# Side-chain replacements in a minibinder against DNA polymerase III subunit chi

The starting design is a helical minibinder of 92 residues, directed at DNA polymerase III subunit chi from Piscirickettsiaceae. All structures described here are models, and all effects on binding are predicted from them rather than measured.

Target sequence: MALAPTPANQDVLFYILPGDAPSDLDQFVLKLLNKIHRQGRQADLLLPDEATAQKFEERIWGLRPESFIPCSLNGDFKAPFQLYTQFPATPGNDVLINLNPAFEPMRAIEDGAYHRLIEILDQSPQRIELGRERWRQYKKLGLTPTSHKL

Starting design: MAEEFERLQVEVKKLRKAAGKRLAENPELYKDIDEFFAKIDDREYEVYSKAATYKSGMSPEEFLEEVKDLDEEDKERVKKYIAFKKRLLKKQ

Computed backbone of the complex, before any changes:
Amino acid sequence: MALAPTPANQDVLFYILPGDAPSDLDQFVLKLLNKIHRQGRQADLLLPDEATAQKFEERIWGLRPESFIPCSLNGDFKAPFQLYTQFPATPGNDVLINLNPAFEPMRAIEDGAYHRLIEILDQSPQRIELGRERWRQYKKLGLTPTSHKL
Amino acid sequence: MAEEFERLQVEVKKLRKAAGKRLAENPELYKDIDEFFAKIDDREYEVYSKAATYKSGMSPEEFLEEVKDLDEEDKERVKKYIAFKKRLLKKQ
Repeated sequence: MALAPTPANQDVLFYILPGDAPSDLDQFVLKLLNKIHRQGRQADLLLPDEATAQKFEERIWGLRPESFIPCSLNGDFKAPFQLYTQFPATPGNDVLINLNPAFEPMRAIEDGAYHRLIEILDQSPQRIELGRERWRQYKKLGLTPTSHKL
Repeated sequence: MAEEFERLQVEVKKLRKAAGKRLAENPELYKDIDEFFAKIDDREYEVYSKAATYKSGMSPEEFLEEVKDLDEEDKERVKKYIAFKKRLLKKQ
């Protein structure tokens, strides 16, 4: 019997950046992916649109000349990091990093996807409001979110 | 010279997706990456960094500043980097 994610064994982690600079958010995500990669783990990223996903894919590959962190767009090939703009039909079973404001967290929980859900927030008013709503939604679903203010 | 370096940087960018697929299926190839970078000097690393970090949003002024001090020897360095990426794609 395989261990599948459930509300009892999923965790939700919020990272809260101190400012609202888009470049700071991008740099933090890249740092987080490097950490996940060195741990031998996998992650799906849910991004707001195709242009953002393409820019992010370029930033991952262009970070340093020796950095060959494999990533794929929309499941194009098997890789430890997948970049999506819509919740995938075949979700991973480890980490989801959510950068898409339209994402409904209930979908990840109902599908039994992901052991860890990561929300990345900053100090922009829109992200603060969205973060409060998302926090309430996760608690309503039986999860206990934690946060790291950076 | 700037036009030629831009074409080489585009080639480096085109090889990224293929290299990523290769590495995802063959993680032992990270050893070859480590060996390649262990043997390069500071100038090679600087030139490869410029080639690897090409940004499509870079202004013409920014690009010219990036490449103004590159010479024919640096062009050969970028070609060595491209050759290495191609070798990763073919290694068994």

The binder's first helix lies along target E58, W61, F68, P70 and F77, while helices 2, 3 and 5 gather around the target loop from P65 to F68. Replacements are always in the binder, and the residues they contact belong to the target.

## Trial 1: K13A, A19G, K21A, L23K

All four positions are in helix 1. K13 forms a salt bridge with E58, K21 rests on F77, and A19 and L23 touch F68.

The variant underperforms the starting design in silico. It cannot be placed reliably on the target, perhaps because it gives up a charge pair and nonpolar surface together.

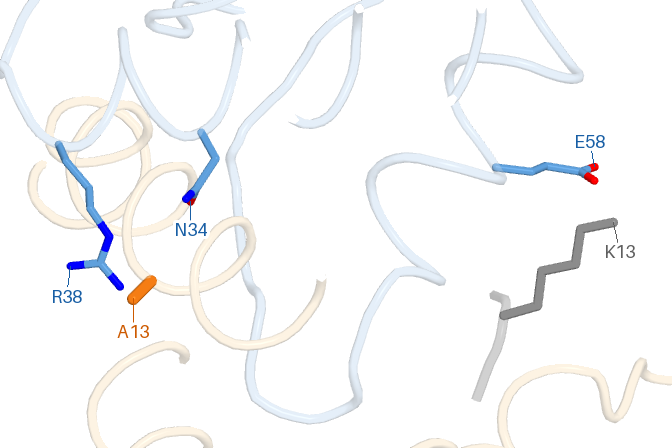
K13A near target N34, R38 and E58, with the old side chain gray, the new one orange and target residues blue. Each close-up shows one of several predicted models, with close polar atoms joined by dashes; the discussion ignores those that don't recur across predictions.

## Trial 2: K17H, A19M, S49M

In helix 1, K17 pairs with D76 and leans on F77, and A19 meets F68. S49, in helix 3, touches P65.

These replacements are predicted to be damaging. No dependable pose emerges, but two methionines may crowd sites that held small residues.

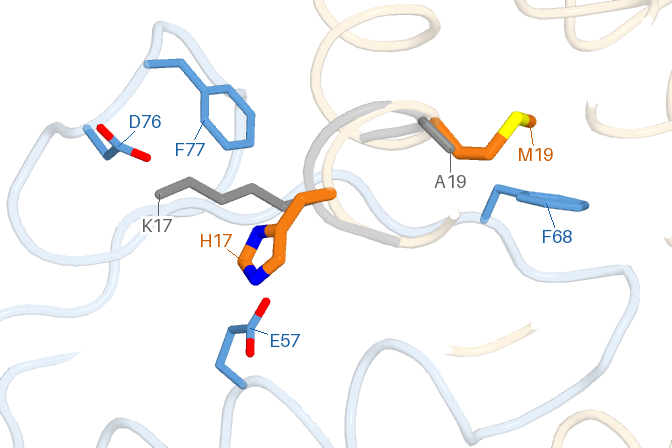
K17H and A19M with target E57, F68, D76 and F77.

## Trial 3: K13E, A24G, F37M, L88P

K13 pairs with E58, A24 touches P70, F37 in helix 2 covers P65 and E66, and L88 in helix 5 meets F68.

The combination underperforms in silico, and its placement is uncertain. Glutamate could repel E58, while glycine and proline tend to destabilize helices.

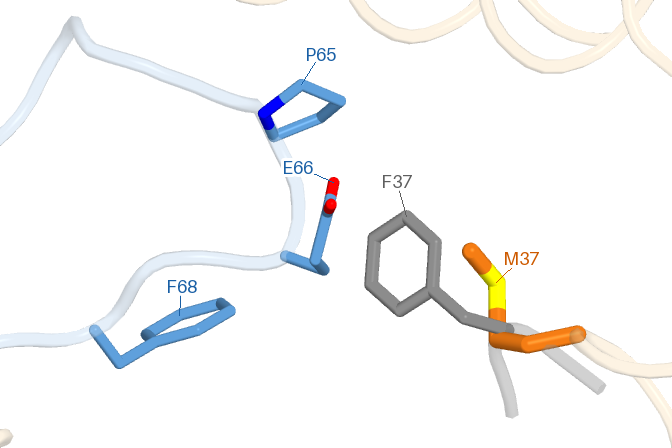
F37M beside target P65, E66 and F68.

## Trial 4: K13R, K17L, A19K, F37R

This trial alters the lysines paired with E58 and D76, along with A19 against F68 and F37 against P65 and E66.

The predicted effect is damaging. Without a trustworthy pose, one can only suggest that charges at 19 and 37 suit the target's nonpolar rings poorly.

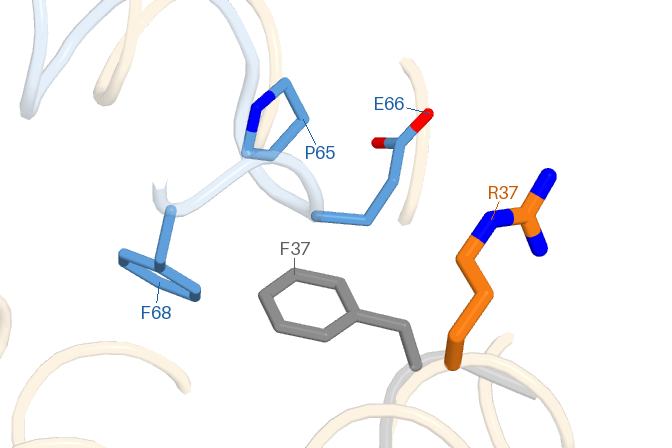
F37R with target P65, E66 and F68.

## Trial 5: K13Y, R16M, S49V

K13 pairs with E58, and S49 touches P65. R16, in helix 1, lies against E58 and W61 and hydrogen-bonds to the E58 backbone.

The set is predicted to be tolerated, about level with the starting design, which is retained. Y13 stays against E58, M16 against W61 and V49 against P65, although K17 leaves F77. The lost salt bridge and hydrogen bond seem dispensable here, or are offset by nonpolar contact.

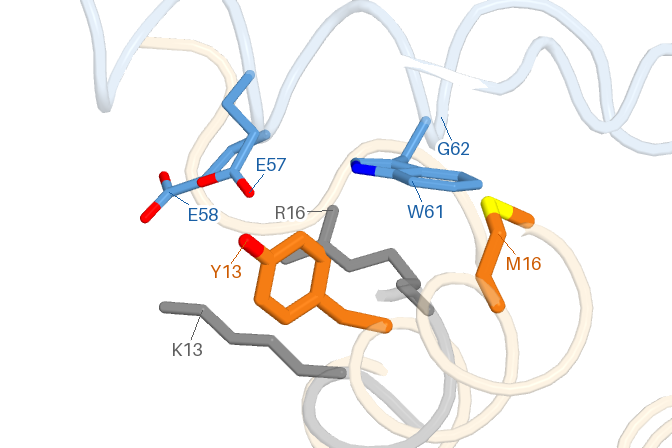
R16M and K13Y with target E57, E58, W61 and G62.

## Trial 6: G20V, A24E, F37L, S49T

G20, in helix 1, grazes W61 and P70. A24 touches P70, F37 covers P65 and E66, and S49 meets P65.

In silico, the variant underperforms. Its pose is unresolved, though valine may be too bulky where glycine allowed a close approach.

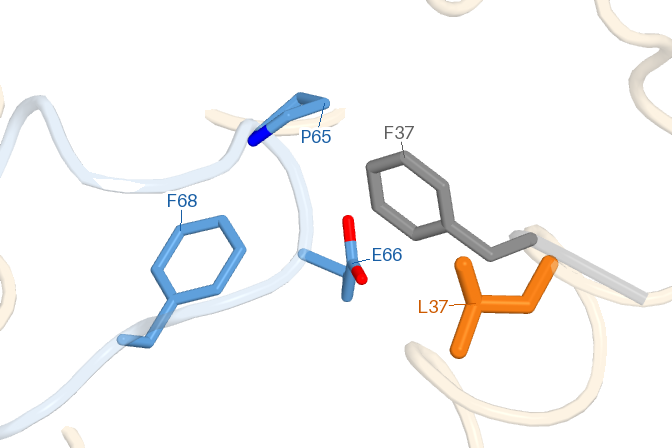
F37L near target P65, E66 and F68.

## Trial 7: L23M, A24Q, F37Y, K85R

L23 and K85, the latter in helix 5, both contact F68. A24 sits against P70, and F37 against P65 and E66.

Although mostly conservative, the replacements are predicted to be damaging. There is no reliable pose to explain why.

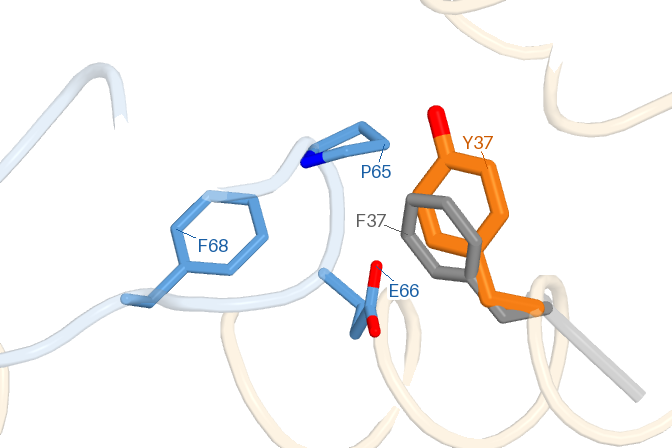
F37Y alongside target P65, E66 and F68.

## Trial 8: K13V, A24L, K85Y

The residues replaced are K13, paired with E58, A24 against P70, and K85 against F68.

This variant outperforms the starting design in silico by a wide margin and becomes the best design so far, carrying all three replacements forward. L24 lies against P70, while Y85 meets F68 and hydrogen-bonds to the P65 backbone. V13 makes no lasting contact.

Neighbouring residues also shift. R16 stops lying against W61 and gains hydrogen bonds to the backbone of W61, R64 and P65. K17 leaves F77 for W61 and pairs with E57, and Y81 loses its close fit against P65 but keeps its hydrogen bond. Larger nonpolar side chains and added backbone bonds plausibly seat the binder better, though no single replacement can be credited.

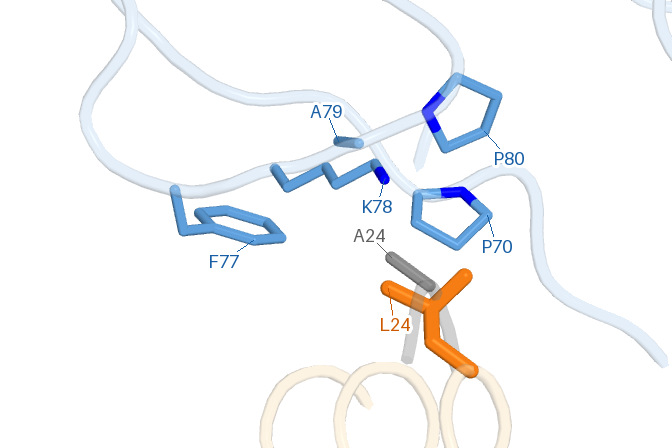
A24L with target P70, F77, K78, A79 and P80.

## Trial 9: K17R, L23M, I33V

K17 now pairs with E57 and lies against W61. L23 touches F68, and I33, in helix 2, touches E66 and F68.

The variant underperforms the best design so far in silico. R17 and M23 preserve the old contacts, but V33 only brushes E66. A19 also loses F68, and Y85 its bond to P65, so a looser hold on this loop may be responsible.

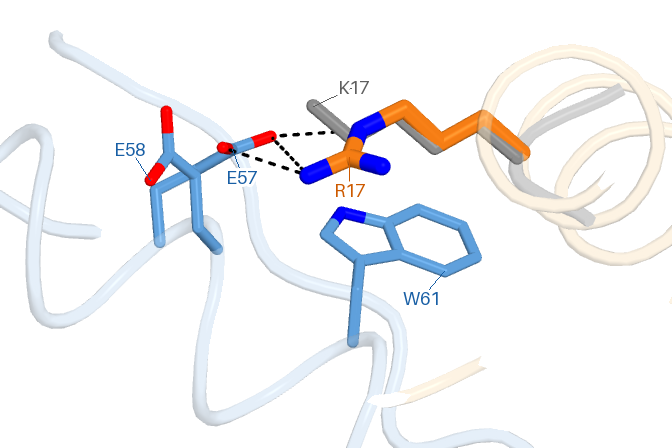
K17R with target E57, E58 and W61.

## Trial 10: K17Y, Y45W, Y48D, S56A

K17 engages E57 and W61. In helix 3, Y45 covers P65 and hydrogen-bonds to E66, while Y48 grazes P65. S56, in a loop, touches E58.

These replacements are predicted to be severely damaging, and the pose is uncertain. Removing a salt bridge and a tyrosine hydroxyl while adding an acid near this acidic surface could all contribute.

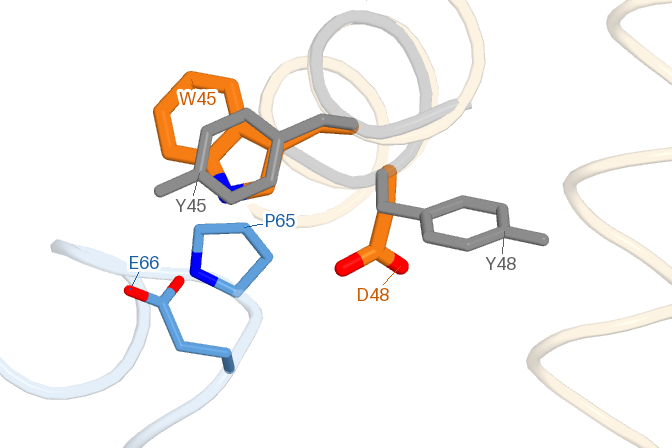
Y45W and Y48D beside target P65 and E66.

## Trial 11: R16L, K17M, A52L

R16 hydrogen-bonds to the backbone of W61, R64, P65 and S67 and lies against P65 and F68. K17 engages E57 and W61, and A52, in helix 3, lightly touches G62 and P65.

The variant underperforms heavily in silico and has no credible pose. A likely cause is that leucine and methionine side chains can supply neither the backbone bonds nor the salt bridge.

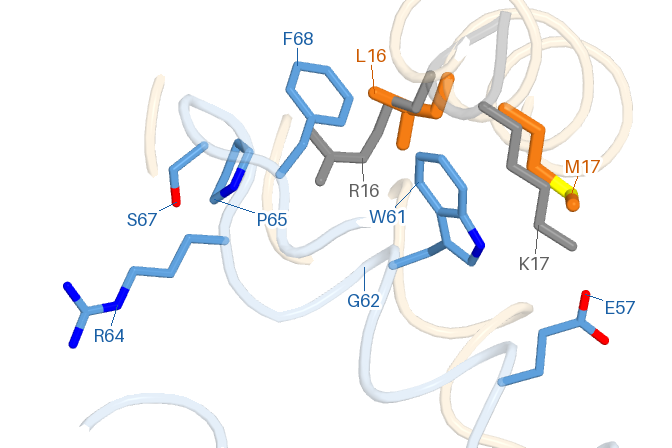
R16L and K17M with target E57, W61, R64, P65, S67 and F68.

## Trial 12: G20V, Y45M, Y81W

G20 grazes W61, F68 and P70. Y45 hydrogen-bonds to E66, and Y81, in helix 5, to the P65 backbone.

The prediction is strongly damaging. V20 presses on all three rings, M45 touches R64 and P65, and W81 has no stable contact. Y30 gains a bond to H37 and Y48 reaches G62 and R64, but both replaced tyrosines' hydrogen bonds disappear, along with the K17–E57 pair and the K21–F77 contact. Added bulk may displace the binder, with new contacts failing to repay those lost.

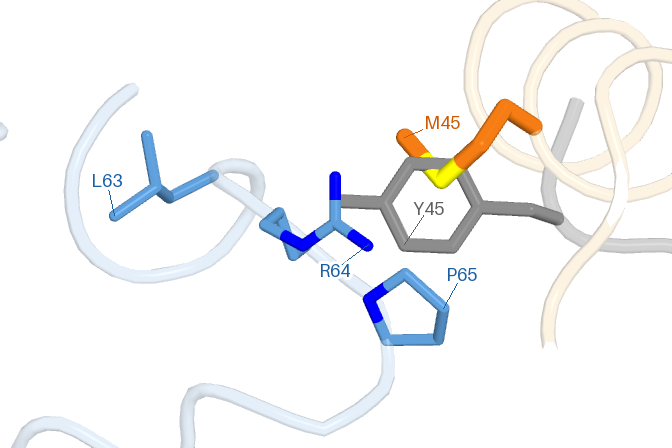
Y45M with target L63, R64 and P65.

## Trial 13: Y48M, S56R, Y81L, Y85I

Y48 grazes P65, and S56 touches E58. Y81 and Y85 both hydrogen-bond to the P65 backbone, with Y85 also meeting F68.

Computed against the best design so far, this variant underperforms. I85 keeps F68, but L81 has no steady partner, M48 only skims P65, and R56 skims E58 and R59. Losing both hydroxyls at P65 probably matters, as may the loss of backbone bonds from R16 to S67 and Y30 to F68.

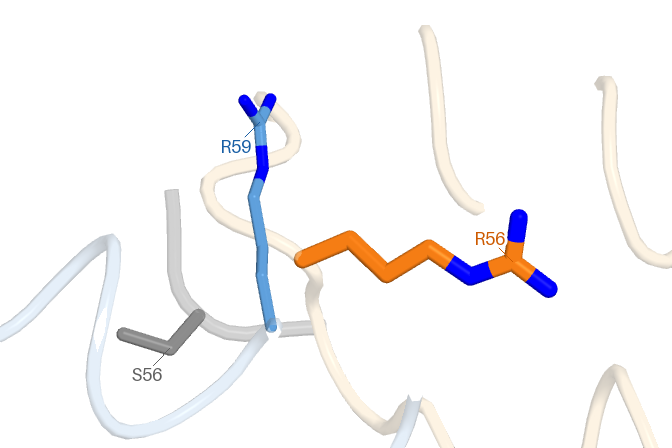
S56R near target R59.

## Trial 14: R16M, K17R, Y48R

R16 bonds to the backbone between W61 and S67, K17 engages E57 and W61, and Y48 lightly touches P65.

Together the replacements are predicted to be highly damaging, leaving the pose undetermined. R16M was tolerated in trial 5, but arginine has since acquired more backbone bonds, so its removal may now cost more.

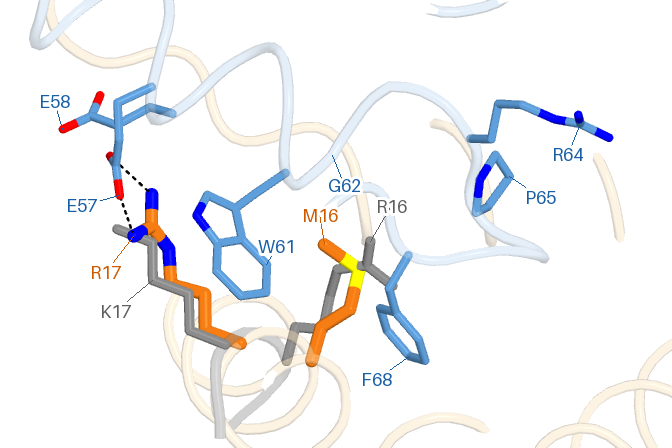
R16M and K17R with target E57, E58, W61, R64, P65 and F68.

## Trial 15: R16K, I33V, A52V, K55R

R16 holds the backbone between W61 and S67, I33 touches E66 and F68, and A52 grazes G62 and P65. Binder K55, in a loop, has no consistent contact.

The set is predicted to be advantageous and becomes the best design so far. K16 keeps the bonds to W61, R64 and S67, though not P65, and still lies against P65 and F68. V52 fits against G62 and P65, V33 retains F68, and R55 brushes E58. A19 loses F68, and Y30 loses its S67 contact and its bond to F68.

Fuller packing at 52 with a donor preserved at 16 may explain the gain. I33V also appeared in trial 9, which underperformed, so its own effect is unclear.

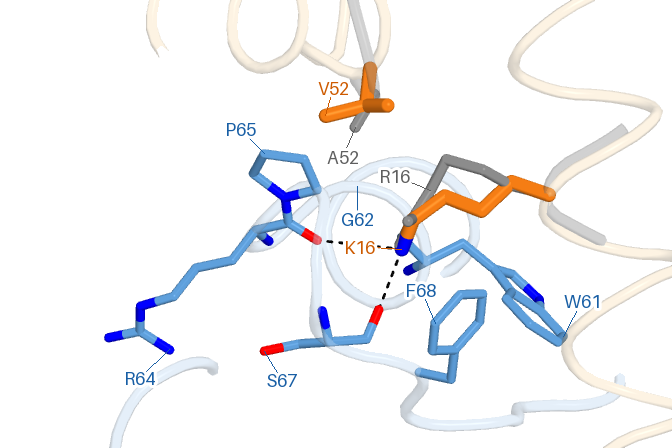
R16K and A52V with target W61, G62, R64, P65, S67 and F68.

## The resulting design

The best design overall comes from trial 15 and carries K13V, R16K, A24L, I33V, A52V, K55R and K85Y. It far outperforms the starting design in silico, and its interface is modelled with confidence.

Final design: MAEEFERLQVEVVKLKKAAGKRLLENPELYKDVDEFFAKIDDREYEVYSKAVTYRSGMSPEEFLEEVKDLDEEDKERVKKYIAFYKRLLKKQ

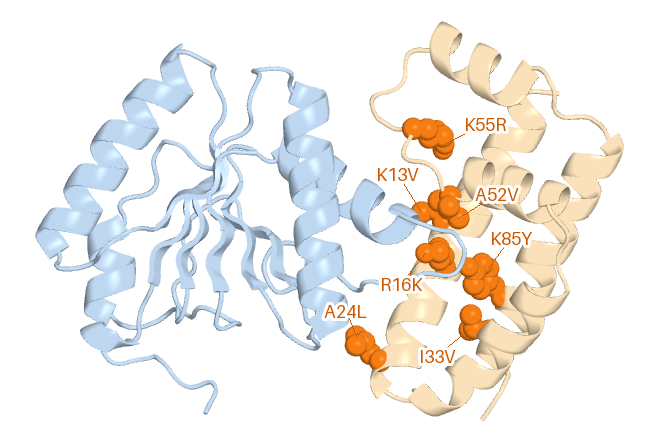
The final complex, with the target pale blue, the binder pale orange and side chains that differ from the start as orange spheres.

## What the target wants from a binder

The predictions favor a binder that grips the target's R64–F68 loop through both its backbone and its exposed rings. Lysine or arginine at binder position 16 donates backbone hydrogen bonds, while tyrosines at 45 and 81 bond to E66 and the P65 backbone. Binder L23, V33 and Y85 cover F68, and F37, Y48 and V52 cover P65.

Around this centre, the models favor leucine at 24 against P70 and P80, and lysines at 17 for E57 and W61 and at 21 for F77. Binder Y54 and S56 contact the target helix around E58, whereas a salt bridge from position 13 appears unnecessary.

Every replacement was tested alongside others, so the cautions are inferences. The predictions argue against nonpolar residues at 16 once its backbone bonds have formed, removing the tyrosine hydroxyls at 45 and 81, replacing F37, enlarging G20, and introducing proline or glycine into the contacting helices.